# Fitting a helical minibinder to ribosomal protein uL18

How does a bundle of helices grip a surface that is both greasy and charged? This site on uL18, a protein of the large ribosomal subunit, sets aromatic rings among acids, bases and loops with exposed backbone. A binder has to cover the rings without stranding their polar neighbors away from water.

The target sequence: MISKPDKNKLRQKRHTRVRGKISGTTETPRLNVFRSNTNIYAQVIDDVTGTTLASASSLKLTGTKTEQAAEVGKLVAEAAKAKGVEEVVFDRGGYLYHGRVAALATAAREAGLKF

The starting binder, 93 residues long: DSEEESEDILEVLLEALEEFKKFRRIVKKIFRKNNFSKLSDKVVEEIMEDMGNFMRQVRRIFRKRGHPKLINPVFDAFAEYFDKLLEEALREQ

Predicted complex (target, then binder):
């Protein structure tokens, strides 16, 4: 009666930790948004491989913050589509779905991403 | 109980802080590797990849420990520090 399975279960848990919290996959990557006071950033991330498939930011954009957010949404969607991504899981990062985040999401949908 | 909840939240915040420290070091290394150059497309792309990894790890920490409602305030705090980090790095040229 020895309970050594705990060690094996812990190894399995570590190997699948990304899987247990994956919000995006290779077929349906995660559209992630990060918003600072002055900028907005978006990435399309394959959470299985841990790689970023597409990204865009407002760092070199002009216009209002809302106009910049819309452009970021368009740019990241175009970059994702160039990599063959058609559908994403939108991860607001806990932000409310309005203002700059909504502008980004609307533009990304208008550029052809499904979510 | 309330004290146990507070201690668990503190541990989660400390783990998130460690992830931010790792991200900050990576950003500084990226700028040093590029001679503190302006925000070229390459520098931005490298930072964005590491930012995505950082945010994923922080979200995992809070969700695993049962505190998903703290993710927003924590990311808001990190966003302010990130703006300052970029300003500092650009000034050093």
């Amino acid at each position: 009666m020895i309970s050594k399975p705990d060690k094996n279960k812990l190894r399995q848990k570590r190997h699948t930790r990304v899987r247990g919290k994956i919000s995006g996959t290779t077929e349906t990557p995660r559209l992630n948004v990060f918003r600072s006071n002055t900028n907005i950033y978006a990435q399309v991330i394959d959470d299985v491989t841990g790689t970023t498939l597409a990204s865009a930011s407002s760092l070199k954009l002009t216009g209002t913050k809302t106009e910049q957010a819309a452009e970021v949404g368009k740019l990241v969607a175009e970059a994702a589509k160039a990599k063959g991504v058609e559908e994403v899981v939108f991860d607001r990062g806990g932000y409310l779905y309005h203002g700059r985040v909504a502008a980004l999401a609307t533009a990304a949908r208008e550029a052809g991403l499904k979510f | 109980d309330s004290e146990e909840e507070s201690e668990d939240i503190l541990e989660v915040l400390l783990e998130a802080l460690e992830e931010f420290k790792k991200f900050r070091r990576i950003v500084k290394k990226i700028f040093r590797k590029n001679n503190f150059s302006k925000l070229s497309d390459k520098v931005v792309e490298e930072i964005m990849e590491d930012m995505g990894n950082f945010m994923r790890q922080v979200r995992r920490i809070f969700r695993k420990r049962g505190h998903p409602k703290l993710i927003n305030p924590v990311f808001d705090a990190f966003a302010e520090y990130f703006d300052k980090l970029l300003e500092e790095a650009l000034r050093e040229q």

Every structure and outcome here is computed, and none is measured. Each mutant is built from the incumbent, the best design so far, and is discarded unless it ranks higher. Mutations always refer to the binder.

## Helix 3 and the target's aromatic rings

The first mutant pairs N72L with E80H. N72 hydrogen-bonds to the backbone of target G94, while E80 only grazes target N37. Predicted affinity is about flat, so the incumbent stays. The leucine gives up the hydrogen bond and rests against target G94 and Y95, perhaps an even trade, and the histidine remains peripheral.

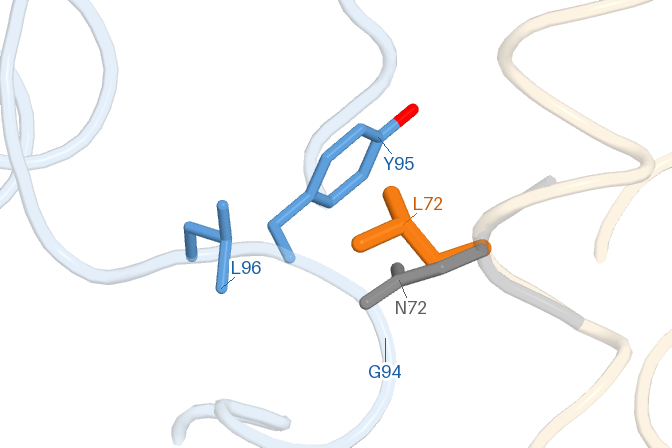
N72L beside target G94, Y95 and L96, with the old side chain in gray, the new one in orange and target residues in blue. Each close-up shows one of several predicted models, with close polar atoms joined by dashes; the text follows the consensus of the predictions, so the two can differ.

F75N replaces a ring that only brushes target F34, G93 and Y95. As a result, predicted affinity rises, and this mutant becomes the incumbent. N75 has no steady target contact, but binder E80 now hydrogen-bonds to the backbone of target N37, while binder D83 loses its own bond there. Removing a bulky, underused ring may let helix 3 settle differently.

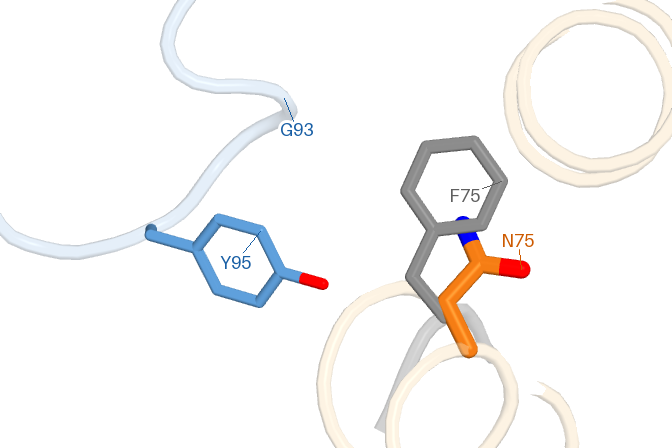
F75N near target G93 and Y95.

F82Y adds a hydroxyl to a ring that lies against target F34 and Y41. Modelled binding deteriorates sharply. The binder shifts, and the tyrosine keeps only Y41. There may be no room or suitable partner for a hydroxyl in this greasy spot.

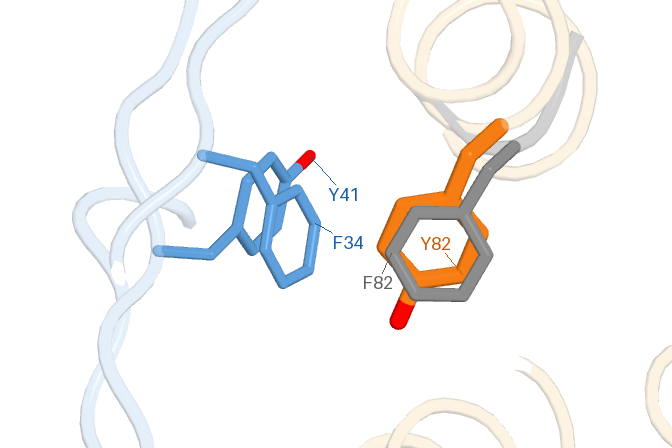
F82Y with target F34 and Y41.

F82Q swaps the same ring, with its F34 and Y41 contacts, for an amide. Against the incumbent, predicted affinity is far lower. No reliable binding arrangement emerges, suggesting that the target's rings need a nonpolar partner here.

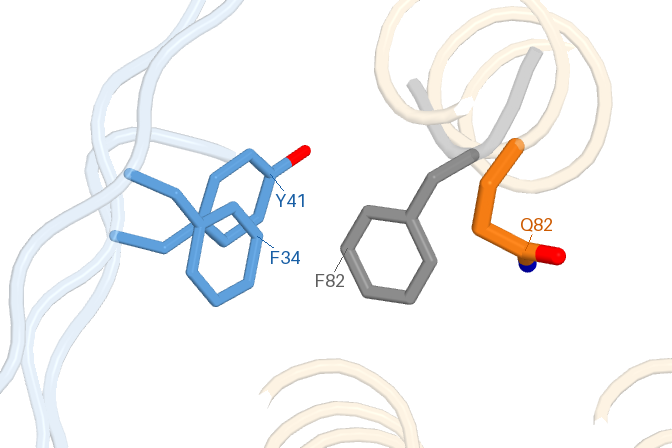
F82Q with target F34 and Y41.

## The edge at target L59 and K60

L39K alters a binder loop residue whose backbone hydrogen-bonds to target K60. According to the model, it decreases binding. The binder moves, K39 finds no lasting contact, and binder F82 leaves target Y41. A new positive charge near the target's lysine could be unsettling the loop.

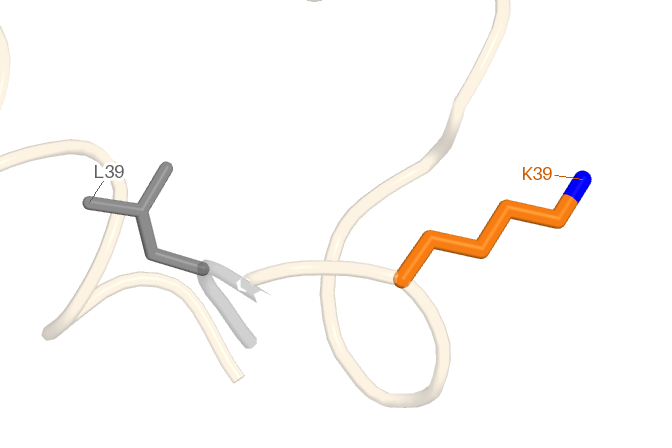
L39K, with no target residue close enough to draw.

Next come E45D and L90Y. E45 skims target T52 and S55, and L90 leans on target L59. The short version: likely worse binding. Neither replacement holds a contact, and in the shifted complex binder R56 loses its salt bridge to target D47. The lost leucine packing may matter, but the two mutations cannot be separated.

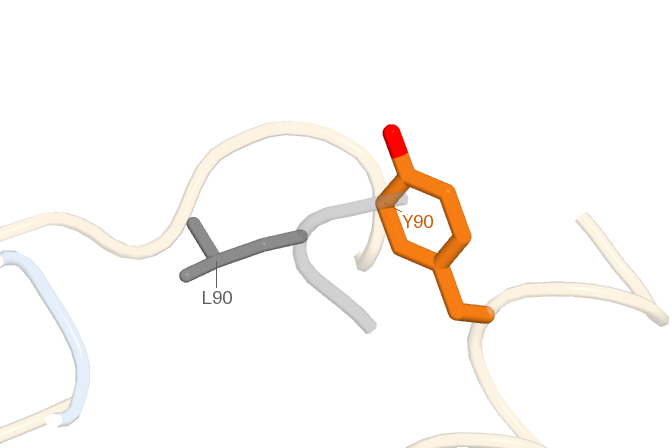
L90Y, with no target residue close enough to draw.

## Helix 2 and the patch around target R30

R56Y and R59Y replace two arginines. R56 forms a salt bridge with target D47 and R59 with target D91, and both sit near the like charge of target R30. Predicted affinity goes up, and both tyrosines join the incumbent.

The binder repositions, with Y56 against target D47 and G50. Y59 nestles among target I22, R30 and D47 and hydrogen-bonds to the backbone of I22 and S23. Neutral rings plausibly relieve the repulsion from R30 while offering broad packing surfaces and a hydroxyl for the loop, though the credit belongs to the pair.

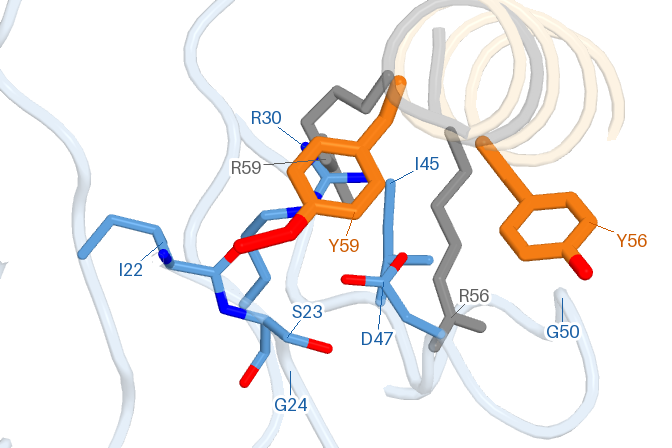
R56Y and R59Y among target I22, S23, R30, I45, D47 and G50.

## Around the rim and back to the rings

In the mutant with F78A and E80Q, F78 starts with no steady target contact, while E80 touches target S36 and N37 and bonds to the N37 backbone. With these mutations, much of the predicted affinity is lost. Q80 preserves the glutamate's contacts and A78 makes none, so the interface offers little explanation. F78 may support the binder's own fold.

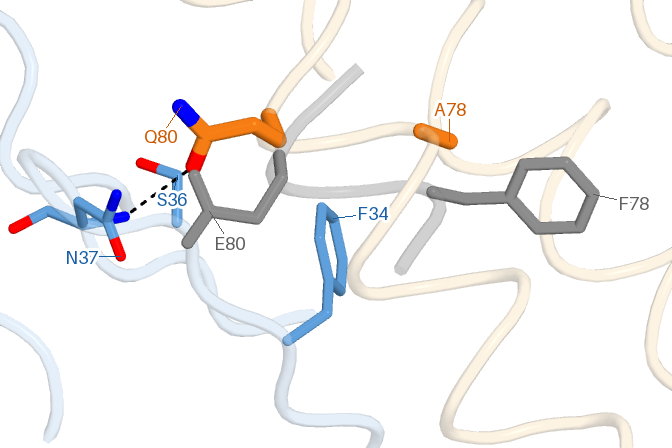
E80Q and F78A near target F34, S36 and N37.

S40Y and D41N both face target K60, which S40 grazes and D41 holds in a salt bridge. Binding is expected to deteriorate badly. Y40 lies against the lysine, but the salt bridge disappears, as does the backbone hydrogen bond from binder L39. The added packing seems a poor substitute for those polar links.

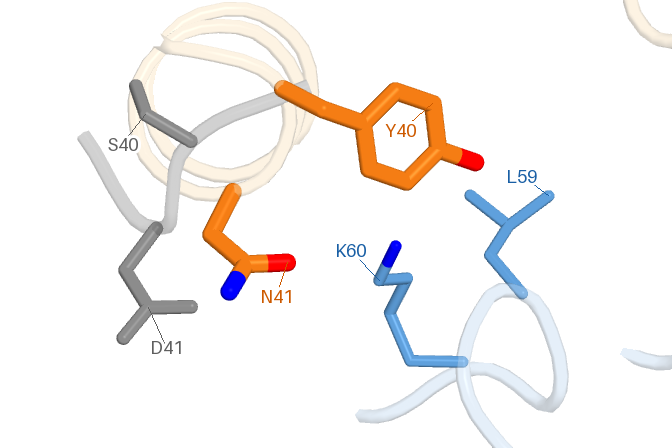
S40Y and D41N beside target L59 and K60.

F82L puts an aliphatic side chain in place of the ring, which in this incumbent rests on target Y41. Predicted affinity is lower than the incumbent's. Leucine still reaches Y41, and the penalty is milder than those seen earlier for tyrosine and glutamine. Being nonpolar appears to help, with phenylalanine's shape adding something further.

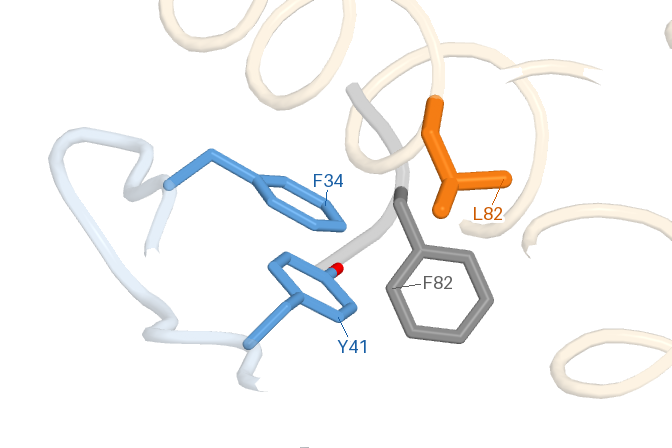
F82L with target F34 and Y41.

Another mutant combines Y56N, E80D and D83E. Y56 covers target D47 and G50, E80 contacts target S36 and N37, and D83 hydrogen-bonds to target S36 and Y41. The model has binding decrease. Yet N56 gains hydrogen bonds to target G50 and T52, E83 adds one to target N39, and D80 keeps the bond to N37. Exposed hydrogen bonds compete with water and may not repay the loss of a ring.

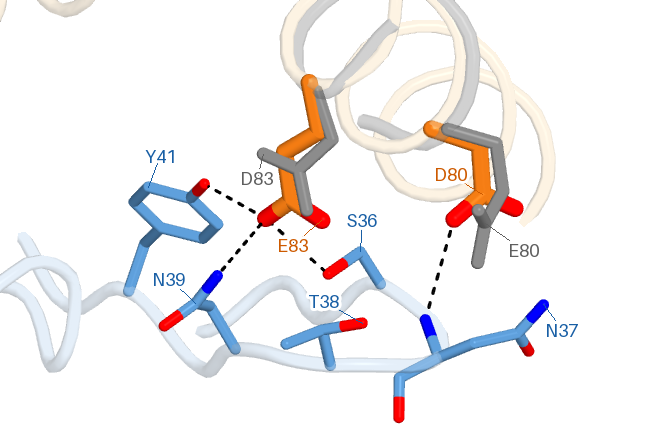
D83E and E80D along target S36, N37, T38, N39 and Y41.

S40Q, N72F and P73A arrive together. S40 and P73 only brush target K60 and G94, respectively, while N72 bonds to the backbone of target D91 and G93 and touches Y95. In brief, predicted binding is worse. F72 packs against D91 and Y95 without those bonds, Q40 stays marginal and A73 is out of contact. Binder Y59 also loses its bond to target S23. Bulk at 72 or the missing proline could be shifting the fit.

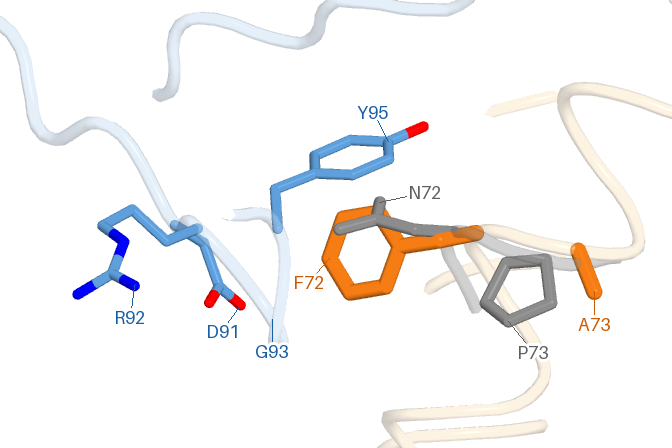
N72F and P73A near target D91, R92, G93 and Y95.

## The middle of the sheet

F78R and F82E put charges in place of two rings, the first without steady target contact and the second on target Y41. Predicted affinity drops steeply. The model finds no convincing complex, as might be expected if burying charge costs both the aromatic contact and some of the binder's internal packing.

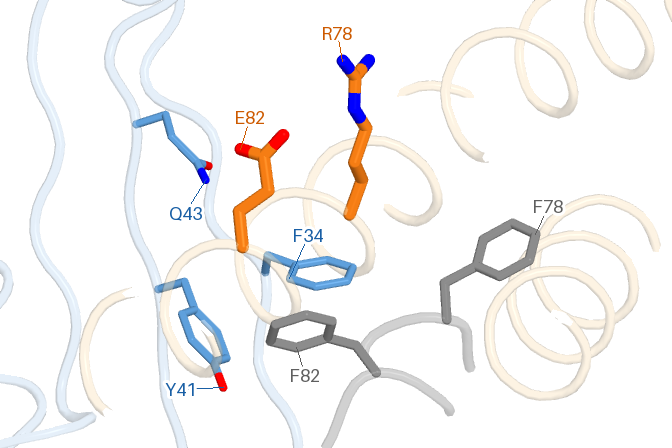
F82E and F78R near target F34, Y41 and Q43.

L39Y, M55E and A79Y span the interface. L39 bonds through its backbone to target K60, M55 rests on target F34, and A79 fits against target F34, R35 and S36. The result is a large loss of predicted affinity. The binder has no dependable placement. An acid against F34 and a large ring in alanine's space are both suspects, and the loop mutation may contribute.

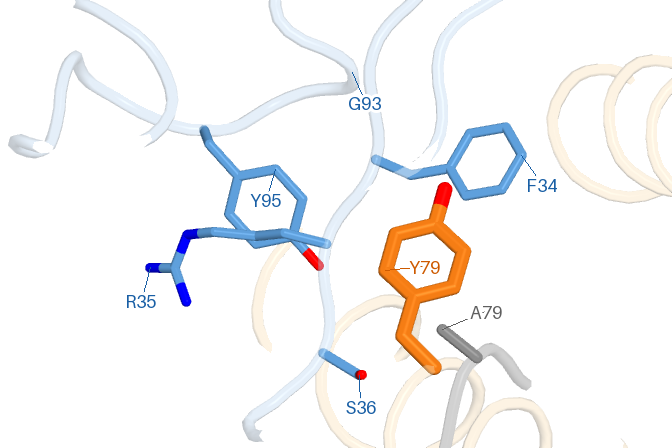
A79Y among target F34, R35, S36, G93 and Y95.

M48L and Y59Q alter two well-connected residues. M48 spreads across target Y41, S55 and S57, while Y59 packs on target I22, R30 and D47 and bonds to the I22 and S23 backbone. Modelled binding deteriorates greatly. The complex is too uncertain to read contacts from. Leucine lacks methionine's reach and glutamine lacks tyrosine's flat face, so either could be responsible.

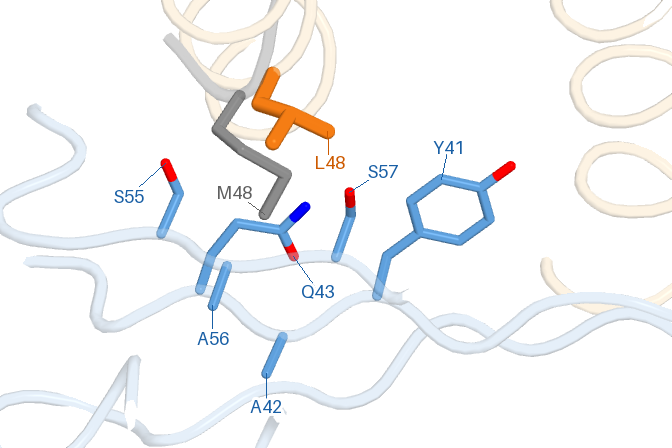
M48L beside target Y41, A42, Q43, S55, A56 and S57.

M55V, N72G and A79G each shrink a side chain. M55 contacts target F34, N72 bonds to the target backbone at D91 and G93, and A79 meets target F34, R35 and S36. Predicted affinity is higher than the incumbent's, and all three mutations are carried forward.

V55 touches target N32 as well as F34, while the glycines make only glancing contact. Binder E80 lets go of target S36 and N37, but binder Y59 gains a hydrogen bond and binder R63 a salt bridge, both with target D91. Less bulk may let the helices seat more snugly, although no single mutation can claim the gain.

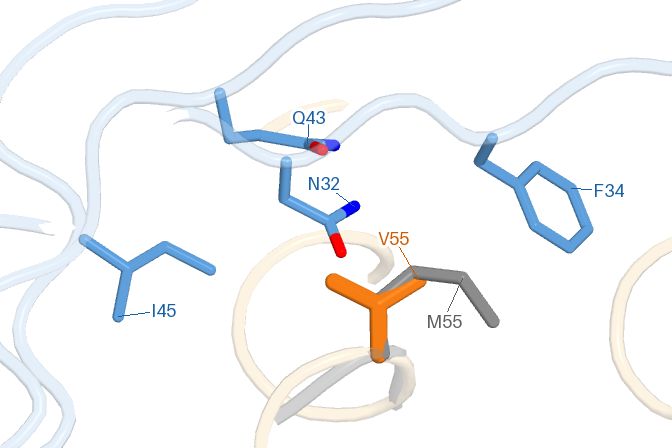
M55V with target N32, F34, Q43 and I45.

G66D, D76L and F78L are tried together. G66 grazes target V18, D76 forms a salt bridge with target R35, and F78 now reaches target F34. According to the model, binding decreases substantially. L78 still contacts F34 and D66 brushes target H15, but L76 cannot keep the salt bridge, and binder Y59 loses its hold on target I22 and D91. Those losses probably contribute, as may replacing a flexible loop glycine.

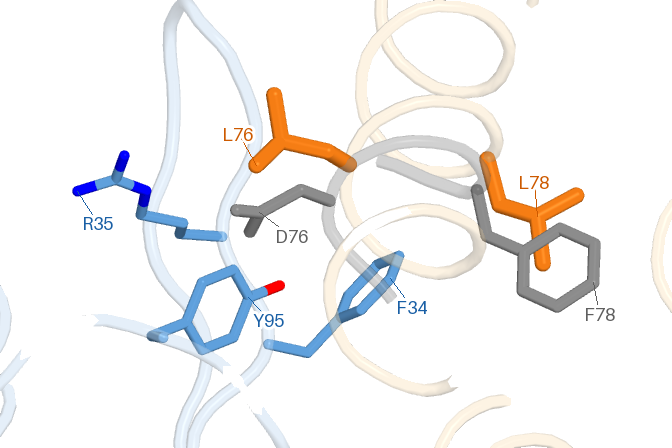
D76L and F78L near target F34, R35 and Y95.

V55I adds a carbon to the side chain on target N32 and F34, and its companion E80R reverses a charge that skims target S36 and N37. The short version: likely much worse binding. No trustworthy arrangement is found. Isoleucine's branched bulk may fit poorly where flexible methionine was tolerated, or the arginine may be repelled by nearby target R35.

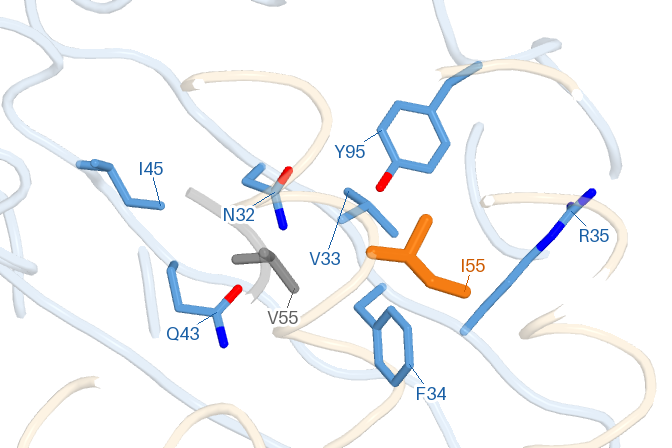
V55I surrounded by target N32, F34, R35, Q43, I45 and Y95.

## What uL18 asks of a binder

The best design overall carries M55V, R56Y, R59Y, N72G, F75N and A79G. It ranks far above the start in predicted binding, and its interface is modelled with confidence.

Its sequence: DSEEESEDILEVLLEALEEFKKFRRIVKKIFRKNNFSKLSDKVVEEIMEDMGNFVYQVYRIFRKRGHPKLIGPVNDAFGEYFDKLLEEALREQ

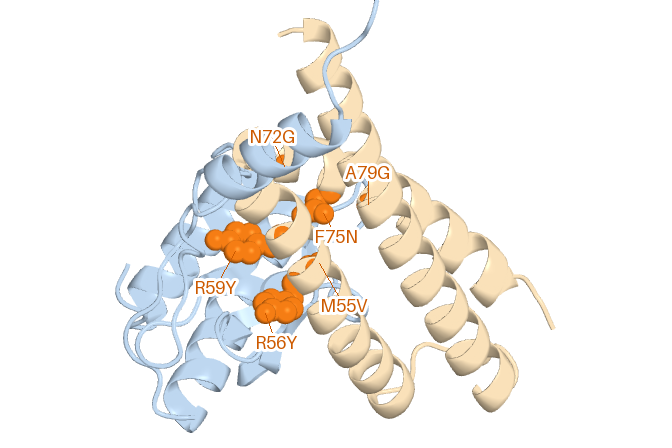
The final complex, with the target in pale blue, the binder in pale orange and side chains that differ from the start as orange spheres.

The predictions favor a nonpolar center over target F34 and Y41, built from binder M48, M51, F54, V55, F78 and F82. The clearest preference is phenylalanine at 82, where tyrosine, glutamine and leucine each fall short. Nearby, the favored design has glycine at 72 and 79, a combination tested only together with V55. It also has asparagine at 75, which ends up touching target F34 and hydrogen-bonding to target Y95.

Near target R30, the predictions favor tyrosines over arginines at binder positions 56 and 59, combining packing with backbone hydrogen bonds. Around the rim, the final model pairs binder D41 with target K60, D76 with target R35, R63 with target D91, and helix 1's D8 and E11 with target R14. Binder L39 holds the edge at target L59 and K60, and binder D83 bonds to the target loop from S36 to T38.

The predictions argue against polar or charged groups at 82 and lysine at 39. Less directly, since these come from combined mutations, they discourage replacing F78, crowding the center or removing the acids that face target K60 and R35.